# A nanobody against a Nocardia anti-anti-sigma factor

The starting design was a 113-residue nanobody modelled with all three CDRs against an anti-anti-sigma regulatory factor (anti-sigma factor antagonist) from Nocardia. Every structure and outcome here was computed, and none rests on a binding measurement.

Target sequence: MSMAATPRVRVSVTTPSDAVTLCAVAGEVDHFSADEFRAQLLTALRPGVPGLVIDLSRVAFFGVAGLHALFEARALAEDADIRVRVVTGPPCVTRLLDISRRLAHAPEPGFEVVHSLADALLETR

Starting nanobody: QVQLQESGGGLVQPGGSLRLSCAASGTTVRTNFMGWYRQAPGKERELVASIFVDGGTKYAESVEGRFTISRDNVKNTLYLQMNSLKPEDTAMYYCRDFNTNSWGQGTQVTVSS

Computed backbone of the complex, before any changes:
């Protein structure tokens, strides 16, 4: 494996409005890339911006390590009064979020999921 | 290897002040998301102050206006200035670096007359 290889996961952080930071995620989120994924989500947390949208609609793979990173990011965001929403789409994301929701004794409620970026940006207004 | 070492705790009278320090090695405080937690006996650990990657800060309601988080990039050290201390601020205080998911071992703050 080359040390110069393209990162498994890429996160693009943009600010489509004063109320929302958008993290657009591409590539694979697995146990090899989860620490990088988590670190890039942390760059998107801003105390003056009340919304964070994590767009997973273009990930190629999303596993349990990614879900754990999402829960950690949401906990930090909630401490900062930042509302987190997740845009899904790929079956790997949808199934994993459905499974996490079915665990009735989970310490946190499931993620607030929206099915398109347009809906996420409108609802955050 | 990341190490975070807190210092500056102690016994102080109500209304007094303390400054906690968290010396970091193997990581940098300049661009990391960092915070101070506290844990009082019988309670869960809670985040009381945080400094975001962009330098913005956030405080728990119970300490806002009294505590100030800051960092010194030259000394690679995170600080918590605690003013107007109250008995309910008595706790073990922990430094955390969120980027590396690292914790310090804690420093005790006791506010008692």

Residues are numbered sequentially along each chain, not by an antibody scheme. The nanobody covered a helical face of the target and the adjoining loops. Phe33 of CDR1 and Phe98 of CDR3 lay on a patch of target leucines. The backbone of Phe98 hydrogen-bonded to target Arg38, which also had the binder's Asn101 against it and the like-charged Arg96 nearby. In CDR2, Phe52 rested on the target's Leu45, Pro47 and Ala80, Val53 met Thr43, and Lys58 paired with Asp81. The binder's framework Leu47 touched target Asp79.

Each mutant was made from the incumbent, the best design up to that point, and compared with it.

## CDR3 beside target Arg38

N99D+N101E altered Asn99, which grazed the target's Arg38 and Leu42, and Asn101, which leaned on Arg38. The pair was predicted to be harmful, and the mutant could not be placed reliably on the target. Acidic side chains might seem natural partners for an arginine, but target Glu72 was also nearby and may have repelled them. Neither change could be blamed individually.

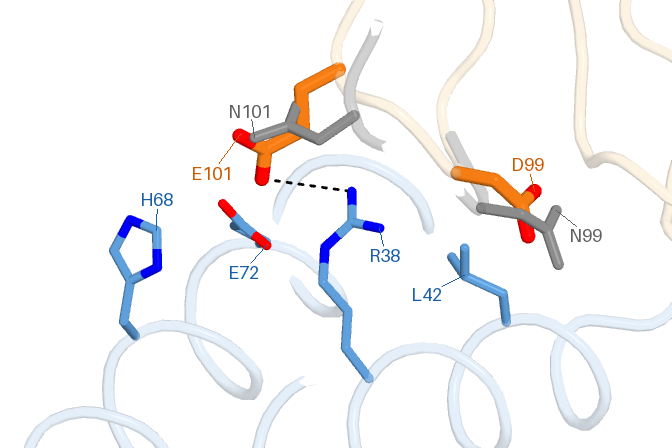
N99D+N101E near the target's Arg38, Leu42, His68 and Glu72, with old side chains in gray, new ones in orange and target residues in blue. Here and below, any dashes link polar atoms that lie close in one sampled model; the text follows the consensus of the predictions, so the two can differ.

N99T changed only Asn99, with its light contact to target Arg38 and Leu42. Predicted affinity increased, and this mutant became the incumbent. Thr99 brushed the same residues just as lightly, so the contacts did not explain the gain. Threonine is neutral and branches close to the backbone, which may have helped shape the loop.

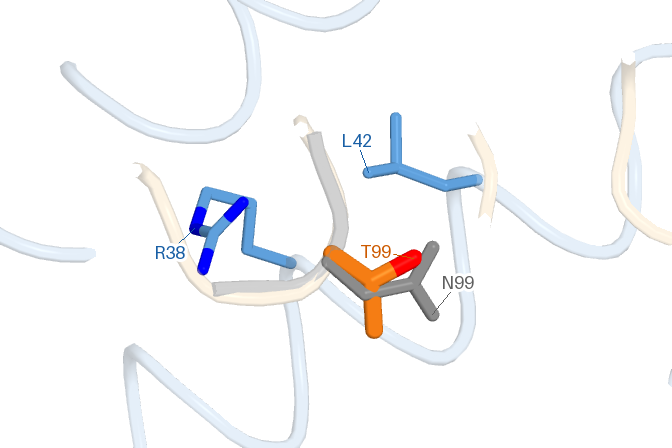
N99T beside the target's Arg38 and Leu42.

## CDR2 and CDR3 around the target's Leu76 and Ala80

F52V replaced the CDR2 ring that lay across the target's Leu45, Pro47 and Ala80. The mutant was expected to be a much weaker binder, and no dependable binding arrangement emerged. Valine is hydrophobic too, but it was probably too short to cover a patch spanned by a phenyl ring.

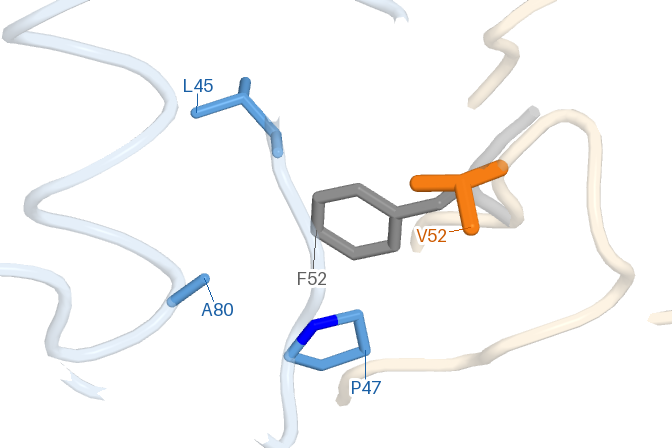
F52V laid onto the earlier design's pose, with the target's Leu45, Pro47 and Ala80.

F52K+F98W changed that same ring together with Phe98, which contacted target Leu76 and made a backbone hydrogen bond to Arg38. This was computed to be strongly unfavorable, and the position of the nanobody became uncertain. Lysine would bring a charge to a nonpolar patch, while tryptophan would need more room than phenylalanine. Either could have contributed.

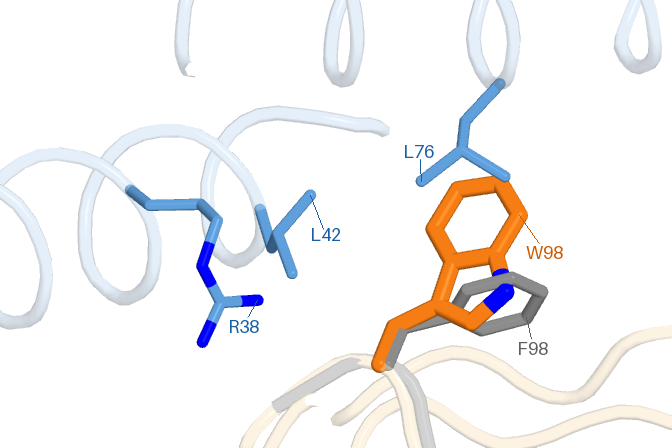
F98W laid onto the earlier design's pose, with the target's Arg38, Leu42 and Leu76.

F52I+F98M exchanged both rings, one over target Leu45, Pro47 and Ala80 and the other on Leu76, for nonaromatic hydrophobic side chains. Predicted affinity decreased sharply, with no trustworthy model of the complex. Taken with F52V, this suggested that position 52 needed a broad, flat surface as well as hydrophobicity, although the methionine's share was unknown.

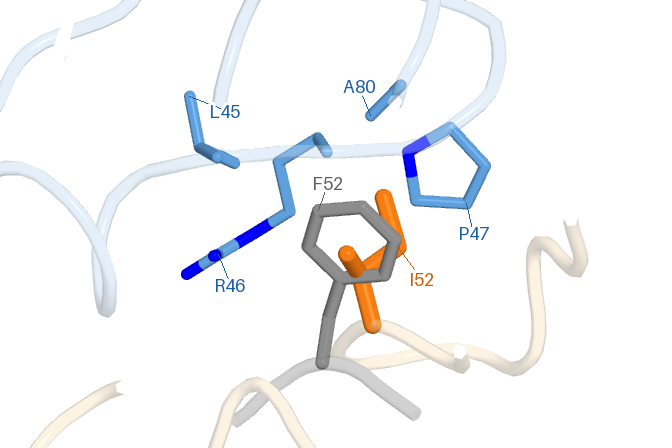
F52I among the target's Leu45, Arg46, Pro47 and Ala80.

K58Y+N101S involved Lys58, which lay on target Ala80 and formed a salt bridge with Asp81, and Asn101, the neighbor of target Arg38. The combination was expected to reduce affinity greatly, and its binding mode was unresolved. Tyrosine cannot form the salt bridge, which offered one likely cause, but the shorter serine may also have lost contact with Arg38.

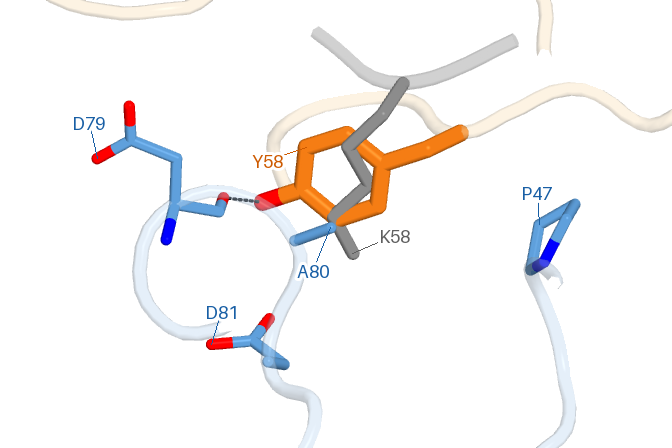
K58Y near the target's Pro47, Asp79, Ala80 and Asp81.

K58R exchanged the lysine on target Ala80 and Asp81 for another basic residue. It was predicted to be harmless but no improvement, so the incumbent kept its lysine. Arg58 preserved the salt bridge and the Ala80 contact, and also reached target Pro47. A long, positively charged side chain appeared to be enough here, with the added packing bringing no evident benefit.

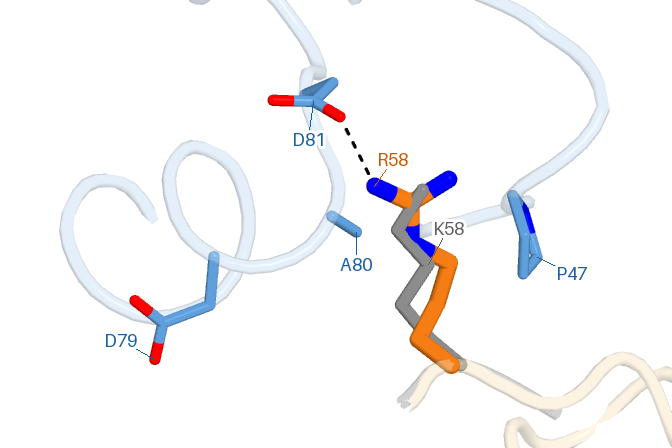
K58R with the target's Pro47, Asp79, Ala80 and Asp81.

## The target's helical face and its rim

F33H+F98M changed CDR1 Phe33, which covered the target's Leu42, Leu45 and Leu76, and Phe98, which shared Leu76. A weaker binder was expected, and the modelling did not settle on a convincing complex. Histidine would place polar atoms against the leucines, and methionine would give up the ring at position 98. Their effects could not be separated.

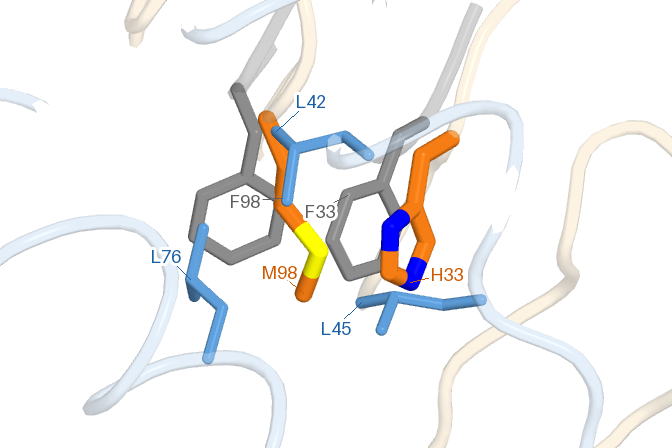
F33H+F98M over the target's Leu42, Leu45 and Leu76.

F33Y+F98Y added a hydroxyl to each of those phenylalanines on the target's leucine patch. The changes were computed to be unfavorable and left the docking in doubt. Leucine side chains offer no hydrogen-bond partners, so a buried hydroxyl at either site may have been costly, or may simply have lacked room.

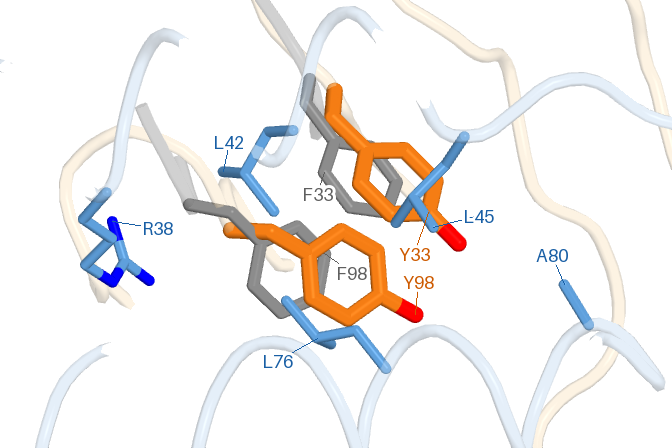
F33Y+F98Y with the target's Arg38, Leu42, Leu45, Leu76 and Ala80.

D54L+N101G replaced CDR2 Asp54, which only skimmed the target's Arg46 and Pro47, and removed the Asn101 side chain from target Arg38. Predicted affinity decreased, and no reliable placement was found. Leucine would forfeit any attraction between Asp54 and Arg46, while glycine would leave a gap and loosen CDR3. Both explanations remained open.

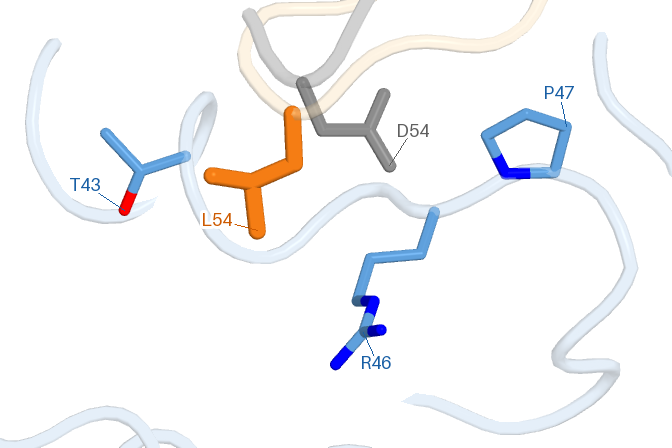
D54L beside the target's Thr43, Arg46 and Pro47.

F33V+N101H put a smaller side chain where Phe33 touched target Leu42, Leu45 and Leu76, and an imidazole where Asn101 met Arg38. The pair was expected to enhance affinity greatly, and it joined N99T in the new incumbent. Val33 touched only Leu42. His101 still lay against Arg38 and now hydrogen-bonded to both Arg38 and Glu72.

Histidine can donate and accept hydrogen bonds, which plausibly suited a site holding opposite charges. Valine, for its part, may have eased crowding while staying nonpolar. Neither change was tested alone, so the gain belonged to the pair.

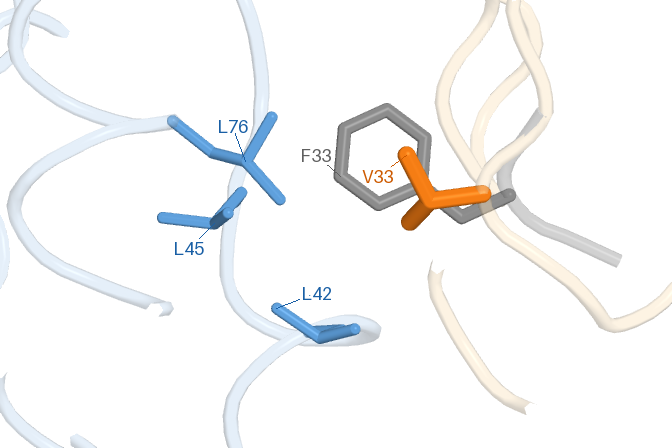
F33V facing the target's Leu42, Leu45 and Leu76.

F98Q replaced Phe98, whose contact in this incumbent was with target Leu76. The change was predicted to be harmful, even though Gln98 still rested on that leucine. A flexible side chain ending in a polar amide probably covered Leu76 less well than a phenyl ring did. Keeping a contact did not guarantee keeping its value.

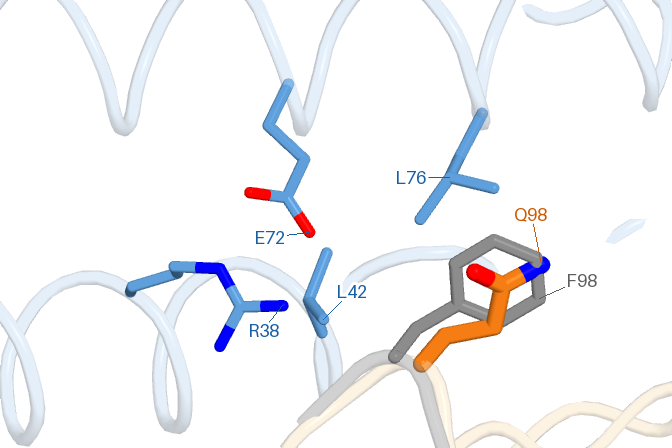
F98Q with the target's Arg38, Leu42, Glu72 and Leu76.

## The edges at target Arg38, Arg46 and Pro47

G56L+T100W enlarged two peripheral residues: CDR2 Gly56, which just reached target Pro47, and CDR3 Thr100, which just reached Arg38. The mutant was expected to be a far weaker binder and lacked a credible bound orientation. The added bulk may have disturbed either loop, and the tryptophan could have crowded the region around Arg38.

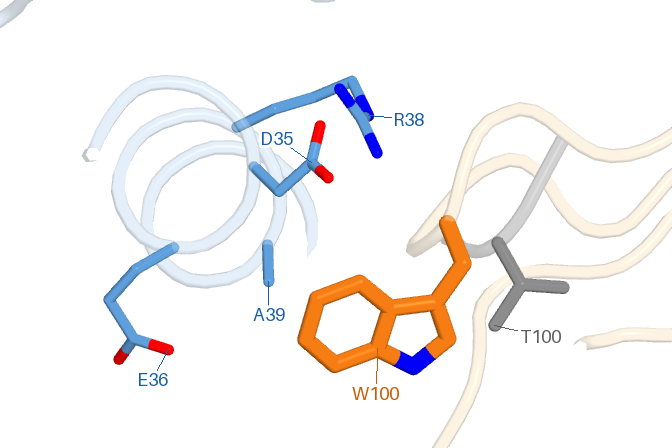
T100W near the target's Asp35, Glu36, Arg38 and Ala39.

G56S on its own added a small side chain to the glycine that skirted target Pro47. Predicted affinity decreased steeply. Ser56 actually made fuller contact with Pro47, so lost contact at this position was not the explanation. Glycine may have permitted a backbone turn or a close approach that even serine hindered, which would also fit the result with leucine.

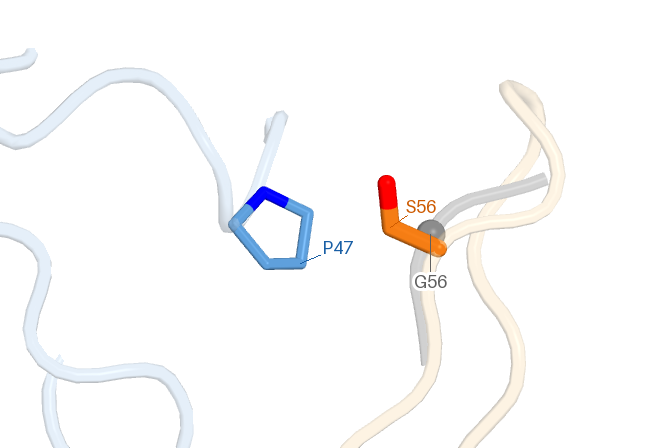
G56S next to the target's Pro47.

G56I+K58L changed the same glycine beside target Pro47, along with the lysine that contacted Ala80 and paired with Asp81. This was computed to be highly unfavorable, and the complex could not be modelled with any assurance. The mutant gave up the glycine and the positive charge together, and either loss might have been sufficient.

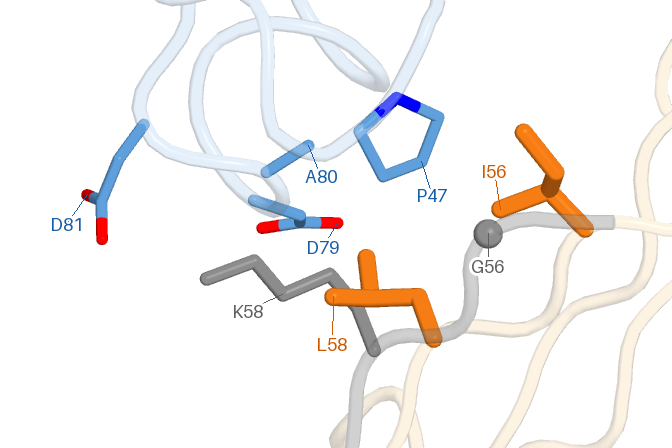
G56I+K58L near the target's Pro47, Asp79, Ala80 and Asp81.

D54Y replaced Asp54, which in this incumbent lay against target Arg46. It was expected to reduce affinity. Tyr54 remained against Arg46, but elsewhere the binder's Phe52 lost contact with target Ala80, and Lys58 gained contact with Asp79. The larger ring may have shifted CDR2, and like leucine it lacked a negative charge to complement the arginine.

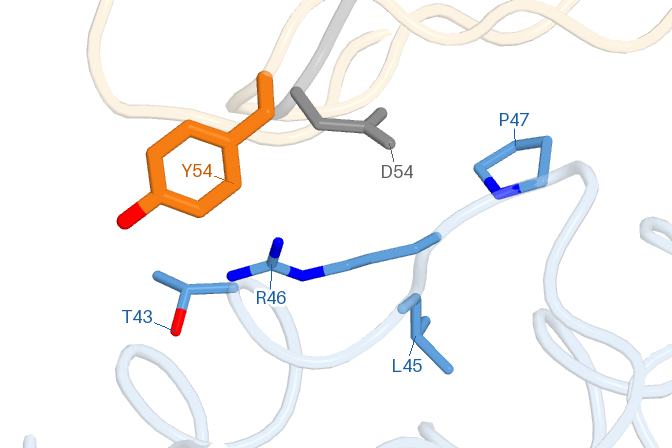
D54Y with the target's Thr43, Leu45, Arg46 and Pro47.

## The resulting design

The best design overall was F33V+N99T+N101H. It was expected to be a much stronger binder than the starting nanobody, although its modelled interface was only moderately certain.

Final nanobody: QVQLQESGGGLVQPGGSLRLSCAASGTTVRTNVMGWYRQAPGKERELVASIFVDGGTKYAESVEGRFTISRDNVKNTLYLQMNSLKPEDTAMYYCRDFTTHSWGQGTQVTVSS

In this model, Thr99 lay on target Ala39 and supplied the backbone hydrogen bond to Arg38 that Phe98 had made at the start. The sequence of CDR2 was unchanged.

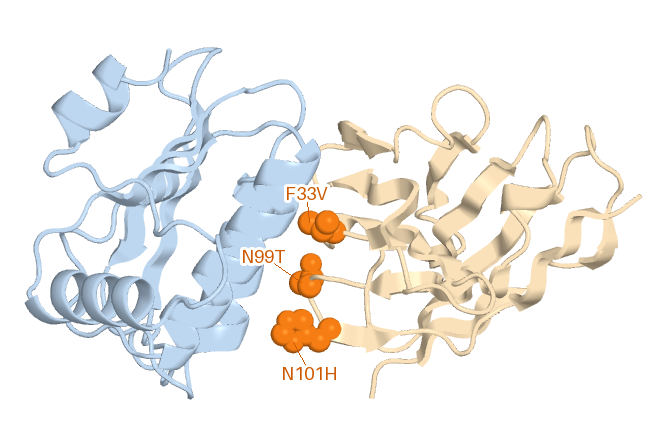
The whole final complex, with the target in pale blue, the binder in pale orange and the side chains that differ from the start as orange spheres.

## What this target wants from a binder

The predictions favored nonpolar cover for the target's hydrophobic surface. That meant Phe52 across Leu45, Pro47 and Ala80, and Phe98 on Leu76. Position 33 did not need a ring, since valine on Leu42 served well in the company of His101. The binder's Val53 contacted Thr43 but was never varied.

Around that core, the models favored complementary polar groups. His101 linked the target's Arg38 and Glu72, with threonine preferred to asparagine at binder position 99. Lysine or arginine at 58 paired with target Asp81, and Asp54 sat against Arg46. Position 56 was best left as glycine.

The single changes that the predictions argued against were shrinking Phe52, making position 98 polar, putting tyrosine at 54 and adding even a small side chain at 56. With less certainty, because the changes came in pairs, they also disfavored removing the charge at 58, placing polar rings on the leucine patch, adding bulk at 100 and introducing acidic residues at 99 and 101.